Designing a minibinder against a bacterial luciferase-like domain-containing protein

Target sequence: MRAYLDAMDRAASSAPEPEAEPRRMLAALGPRMLELAAERSLGAHPYFVPVEHTAFARARLGPEPVLVVEQTAVLETDPAEARRIARLFAVDYLQTPNYARNLRRMGWSDQDIAGQGSDALIDAVVVWGDVDRIASRVREHLQAGADHVCVQVVSEDETDVCLKELAELAPALLDL

Starting binder sequence: MRFRFNLVFLHVSKDEPFLVRIKYFRRDGKSFARVTAYDRDDNKIREAPIELDDDDFGGVAFAIDPDGNLIVVYGP

Folding the sequences together gives this model.
Amino acid sequence: MRAYLDAMDRAASSAPEPEAEPRRMLAALGPRMLELAAERSLGAHPYFVPVEHTAFARARLGPEPVLVVEQTAVLETDPAEARRIARLFAVDYLQTPNYARNLRRMGWSDQDIAGQGSDALIDAVVVWGDVDRIASRVREHLQAGADHVCVQVVSEDETDVCLKELAELAPALLDL
Amino acid sequence: MRFRFNLVFLHVSKDEPFLVRIKYFRRDGKSFARVTAYDRDDNKIREAPIELDDDDFGGVAFAIDPDGNLIVVYGP
């Protein structure tokens, strides 16, 4: 934790001035927060959600509010390696009460959520595979009611923003 | 949760897709995120710093609407 704060302090030397107040969305997961997002903001931006949550969120928001769904992706086809990498990102979410509660709301059992998560749960919230598999998951969210899917590629190296992988994915994702 | 100072997202929609880069930094004791959006041809279509408070750090995300306005997403 301290190293992150120190690195942030070193990075600030040339920031431009803040612009005018931006529009707002909420990282709403549950029905009450989704309703609030629809009433008091442009909409919702859920993280760490399965496709069935996207349909749930659209229904609770109504047709007009913006729904932007974050989808973490791992560009790796070996199941054991892909799930290992996916769990590096998933474990903190699974230990966070509002995310665990949201997965229970979607019908996932305590056994699925416990520890590092079952394989089925990991596969539902982190997409992994080749380009076509990741594009298929993005399409599922769009068909379930997302206006945007915000794809983040991750790897074992937490400092890697995976620009090479994003460039590999982009042609397939831009043709959806 | 793994904290990262440099994040990149590909926003996919039915309209024009865009790439968003987020770089976190501090200045004068305050936290900021520099948000840059690029179109499919790698042209920068928006860039802005967004000041964060301590409660927003690590739980804030960003999007760009079709008109180029920056949208700040506040987390749980």

Every structure and binding outcome described here is a computed prediction, and none has been measured.

1. What happens when Pro17 to Leu is made in the second strand of the starting binder, the first baseline? Result: The variant ranks higher. The starting design has no reliably predicted placement, whereas Leu17 now rests against the target's helical residues Ala170, Leu173 and Leu174. Leucine probably suits this hydrophobic patch, and removing proline may also favor the strand. This variant becomes the baseline.

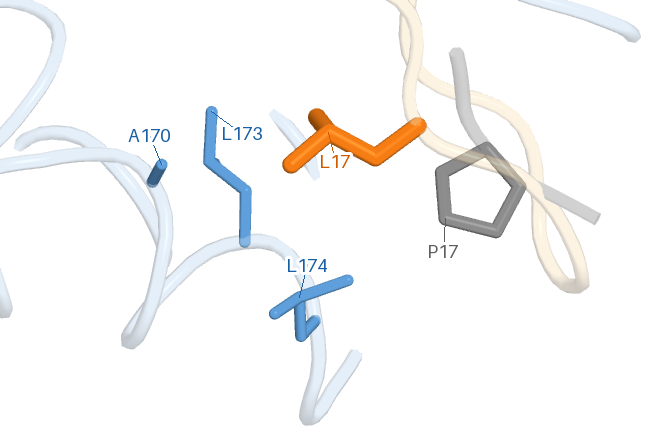
Pro17 to Leu beside target Ala170, Leu173 and Leu174, with the old side chain gray, the new one orange and target residues blue. Here and below, any dashes link polar atoms that lie close in one sampled model; some don't hold up in repeat predictions, and the text doesn't count them.

2. How does the binder fare with Pro49 to Val in its fourth strand and Pro66 to Asp in a loop? Result: It ranks much higher, and both changes are kept. Valine loses the proline's faint contact with target Pro18, and Asp66 only grazes target His148, which Pro66 lay against. Binder Leu10 gains contact with target Leu169. These contacts hardly explain the gain; shedding prolines may help the backbone, but neither change can be credited alone.

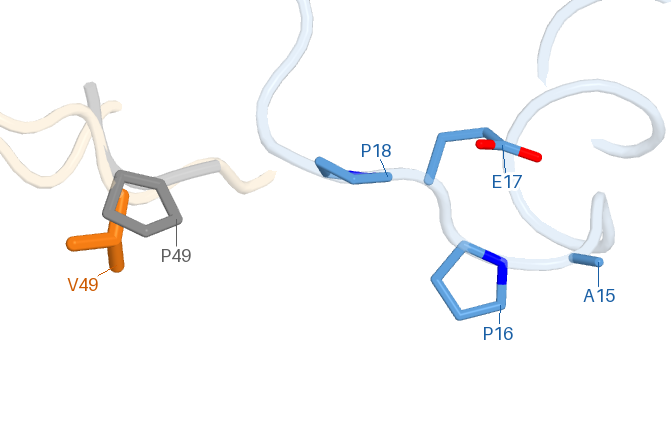
Pro49 to Val, shown with target Ala15, Pro16, Glu17 and Pro18.

3. What follows from the binder's Asp66 to Pro together with Val72 to Phe in the sixth strand? Result: This pair ranks far lower and is dropped. Position 66 still just brushes target His148. Phe72 keeps the backbone hydrogen bonds to target Arg23 and Met25 but loses valine's contact with Pro22. The binder moves on the target, its Tyr74 reaching target Leu26 and its Leu10 leaving target Leu169. The rigid proline, the bulky ring or both could be responsible.

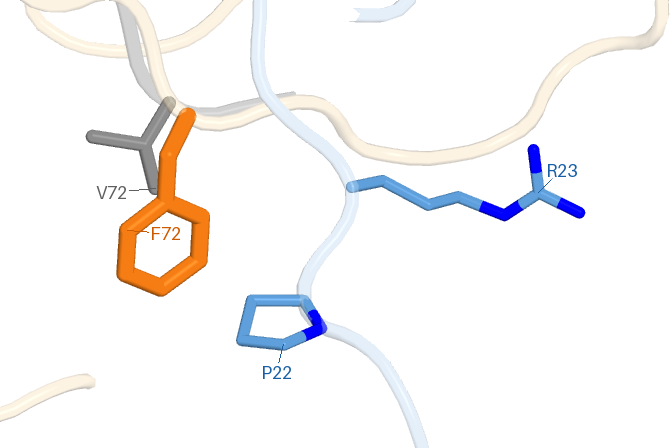
Val72 to Phe near target Pro22 and Arg23.

4. Where do Tyr74 to Asp, in the binder's sixth strand, and Pro76 to Val, at its tip, leave the design? Result: The ranking is about level, so the baseline stands. Asp74 trades tyrosine's packing against target Arg24 for a salt bridge, keeping the backbone bonds to Met25 and Ala27. Val76 nestles against target Leu26, Ala27 and Met33, where proline only skimmed Ala27 and Asn98. These new contacts bring no net predicted benefit.

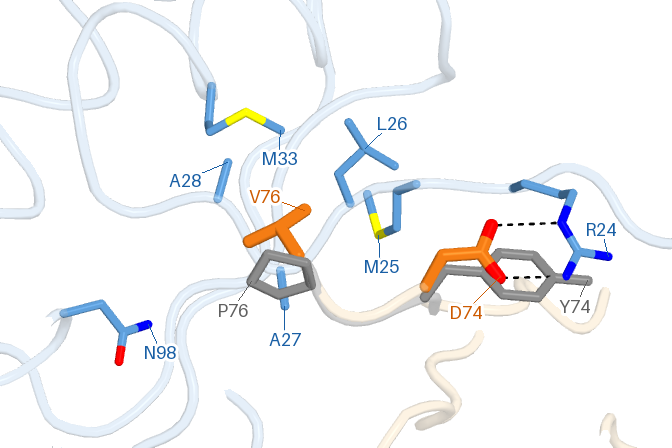
Tyr74 to Asp and Pro76 to Val, with target residues including Arg24, Leu26, Ala27 and Met33.

5. What does Leu17 to Asn do in the binder's second strand? Result: The variant ranks much lower and is set aside. Asn17 retains contact with target Leu174 but loses Ala170 and Leu173. Elsewhere, binder Leu19 meets target Leu166, and binder Met1 leaves target Tyr93. A shorter, polar side chain apparently cannot cover the hydrophobic patch as leucine does.

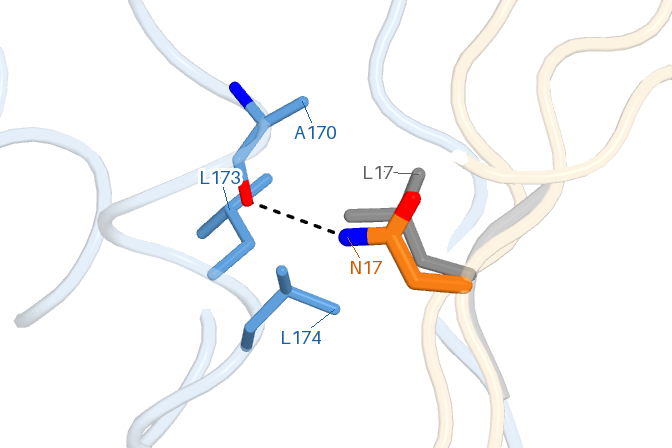
Leu17 to Asn next to target Ala170, Leu173 and Leu174.

6. What is the effect of Gly75 to Gln in the binder's tail? Result: The ranking hardly moves, and glycine stays. Glutamine keeps a glancing contact with target Ala27 and adds another with Tyr99, while binder Pro76 settles against target Met33. The position seems too peripheral for this side chain to matter.

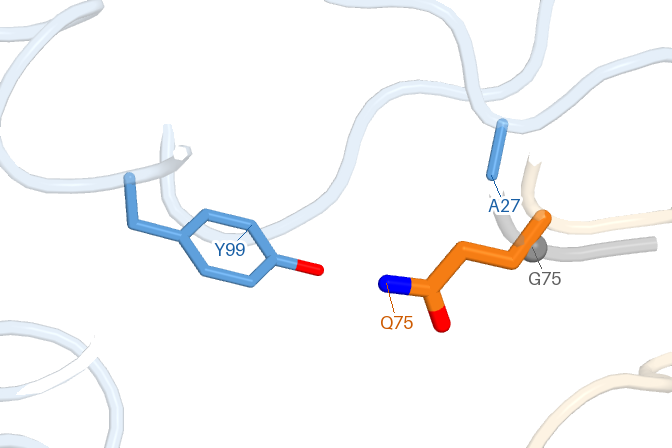
Gln replacing Gly75, with target Ala27 and Tyr99.

7. How do Leu7 to Gln and Tyr74 to Gln, in the binder's first and sixth strands, compare with the baseline? Result: Together they rank lower, and neither is kept. Position 7 exchanges a light contact with target Gln152 for one with Val161. Gln74 keeps its backbone bonds, hydrogen-bonds to target Arg24 and meets Leu26. Contacts appear elsewhere with target Glu19 and Tyr47, but binder Met1, Arg4 and Leu10 lose target Tyr93, Gln152 and Leu169, respectively. Since another polar residue was tolerated at 74, suspicion leans toward position 7, without proof.

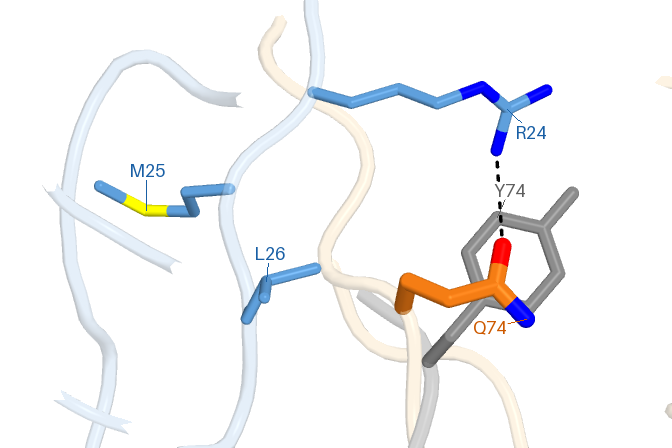
Tyr74 to Gln alongside target Arg24, Met25 and Leu26.

8. What comes of Ile64 to Gln in the binder's fifth strand with Leu70 to Ile in its sixth? Result: The design ranks far lower, leaving the baseline in place. Either residue at 64 only grazes target His148, and Ile70 loses leucine's slight contacts with target Pro22 and Arg23. New contacts with target Pro16, Pro18 and Glu19 arise elsewhere. The interface explains little here, so the cost may lie in the binder's own hydrophobic packing.

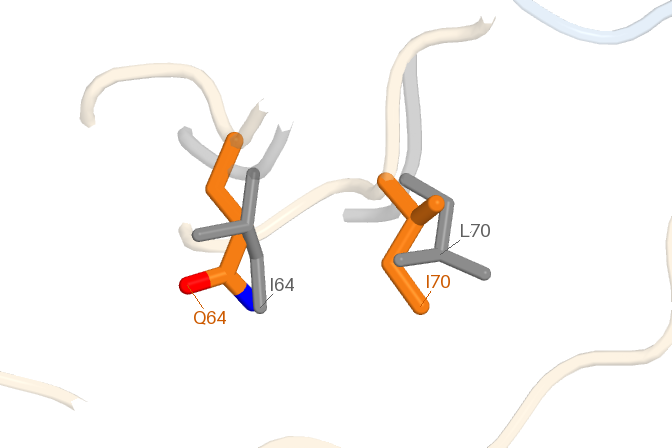
Ile64 to Gln and Leu70 to Ile, with no target residue close enough to draw.

9. And what of His11 to Pro in the binder's first strand, combined with Ile64 to Val? Result: This variant ranks much lower and is discarded. His11 lay against target Cys150 and Ile64 brushed His148, but now the binder cannot be placed reliably at all. Proline lacks a backbone hydrogen-bond donor and plausibly distorts a strand that runs along the target, although Val64 may contribute.

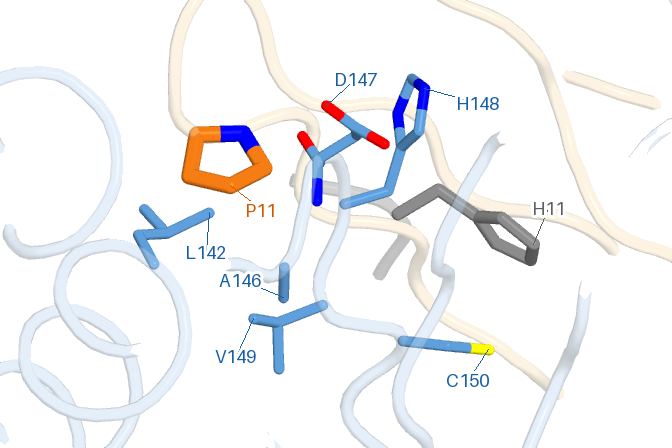
His11 to Pro, laid onto the earlier design's pose, with target residues including His148, Val149 and Cys150.

10. What happens with Phe9 to Asn in the binder's first strand and Val72 to Leu in its sixth? Result: The pair ranks higher and becomes the baseline. Asn9 keeps phenylalanine's contacts with target Cys150 and Gln152, gives up Val151 and adds a hydrogen bond to Gln152. That glutamine also gains a bond to binder Val8's backbone while losing one to binder Arg4. Leu72 preserves the backbone bonds to target Arg23 and Met25. A small amide may suit Gln152, though the changes are not separated. As in variant 3, contacts with target Pro22 and Leu169 disappear, so neither looks essential.

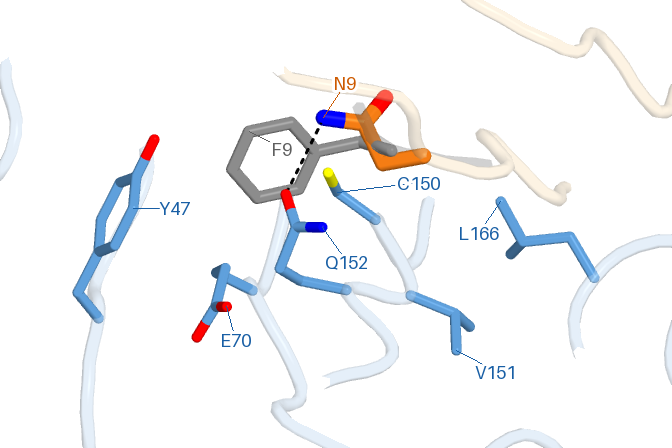
Phe9 to Asn among target residues including Cys150, Val151 and Gln152.

11. How does the binder respond to Asp66 to His plus Leu70 to Met? Result: It ranks far lower, and both are rejected. His66, like aspartate, only skims target His148, and Met70 loses leucine's faint contact with target Arg23. Such small differences do not explain the drop, which may reflect the binder's loop shape or internal packing.

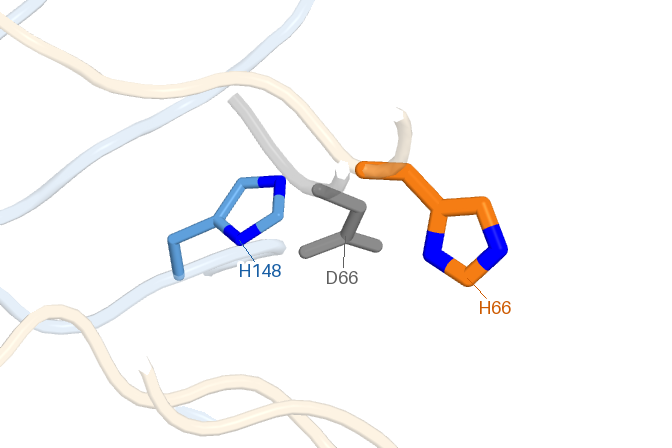
Asp66 to His near target His148.

12. Does Arg21 to Lys, in the binder's second strand, alter the ranking? Result: It stays about the same, and arginine is retained. Lysine keeps the charge but loses a marginal contact with target Leu163. Binder Arg4 also loses its hydrogen bond to the backbone of target Asp160, and binder Asn6 leaves target Val161, suggesting that these contacts contribute little.

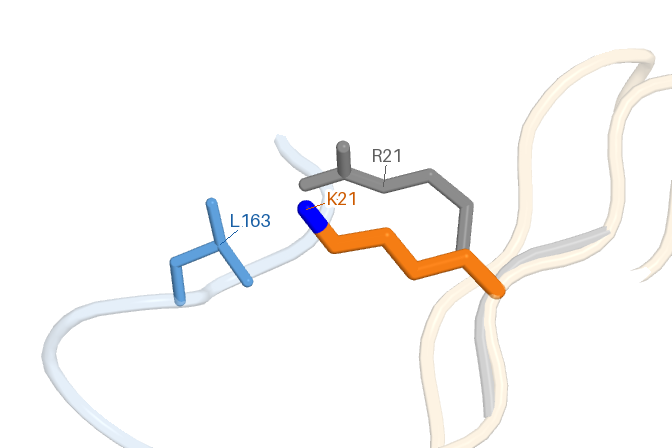
Arg21 to Lys, shown with target Leu163.

13. What about Lys14 to Gln in a binder loop? Result: The two designs rank about equally, and the baseline is unchanged. Both side chains merely brush target Asp147, so lysine's positive charge seems to earn little from that nearby acid.

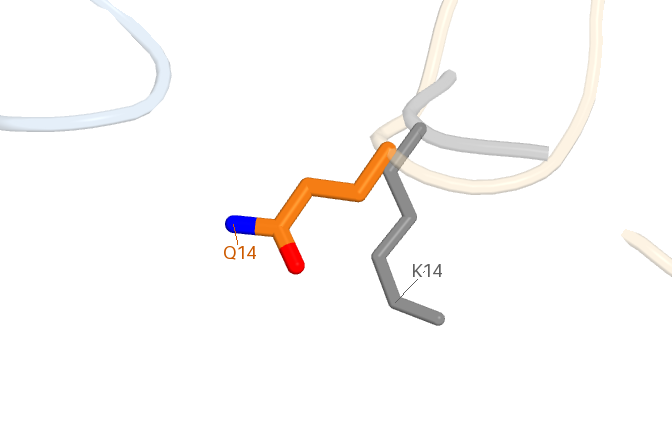
Lys14 to Gln, with no target residue near enough to appear.

14. Where does the design land with Arg2 to Ser in the binder's opening loop and Ile71 to Lys in its sixth strand? Result: It ranks much lower and is not carried forward. Ser2 forfeits the salt bridge to target Glu158 and only grazes Asp92 and Tyr93. Lys71 still meets target Met25 and Leu42 but loses Arg24. New contacts elsewhere, including a salt bridge from binder Arg46 to target Glu19, do not compensate. Both losing an ion pair and placing a charge against hydrophobic residues could be costly.

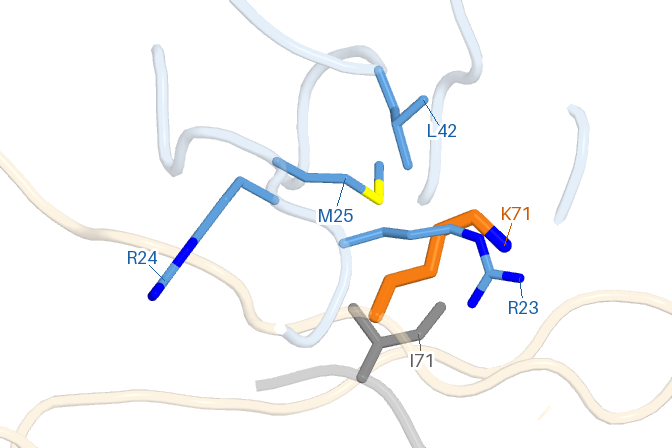
Ile71 to Lys beside target Arg23, Arg24, Met25 and Leu42.

15. What do Phe25 to Met and Phe32 to Leu do in the binder's second and third strands? Result: The ranking is essentially unchanged, and the baseline holds. Neither position contacts the target consistently before or after, though binder Leu72 now reaches target Pro22. Both changes preserve hydrophobic character, which may be why they are tolerated.

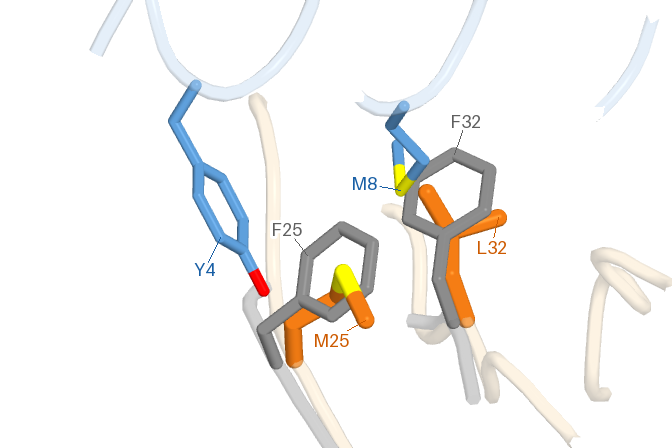
Phe25 to Met and Phe32 to Leu, with target Tyr4 and Met8.

The best design overall is variant 10, which carries Phe9 to Asn, Pro17 to Leu, Pro49 to Val, Pro66 to Asp and Val72 to Leu. It ranks far higher than the start, and its interface is confidently predicted.

Final binder sequence: MRFRFNLVNLHVSKDELFLVRIKYFRRDGKSFARVTAYDRDDNKIREAVIELDDDDFGGVAFAIDDDGNLILVYGP

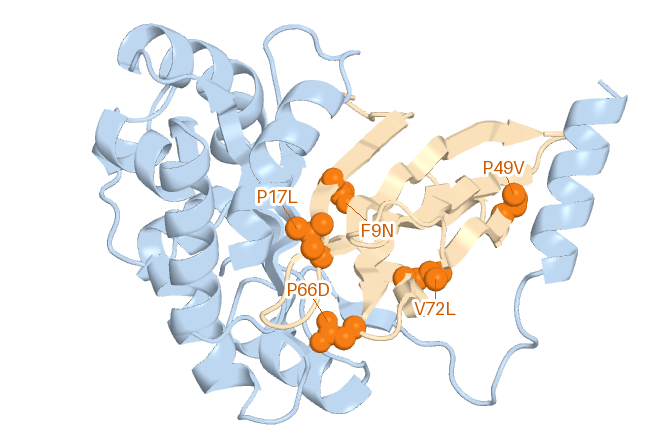
The whole final complex, with the target pale blue, the binder pale orange and side chains that differ from the start as orange spheres.

The predictions favor a binder that pairs backbone to backbone with two target strands. Binder Leu10 and Val12 bond to target Val151 and Val149, while binder Leu72 and Tyr74 bond to target Arg23, Met25 and Ala27. Hydrophobic side chains at binder positions 8, 10, 12 and 17 cover target Val138, Val161, Leu163, Leu166, Ala170, Leu173 and Leu174, with the clearest evidence for leucine at 17. Binder Ile71 likewise covers target Met25 and Leu42. Polar partners complete the modelled interface: binder Asn9 with target Gln152, binder Arg2 with target Glu158, and binder Asp65 with target Arg23.

The predictions disfavor asparagine at binder position 17. More tentatively, since the changes came in pairs, they argue against proline at 11 or 66, phenylalanine at 72, lysine at 71, losing Arg2 and disturbing Ile64 or Leu70. Extra contacts at the binder's tail bring no evident gain.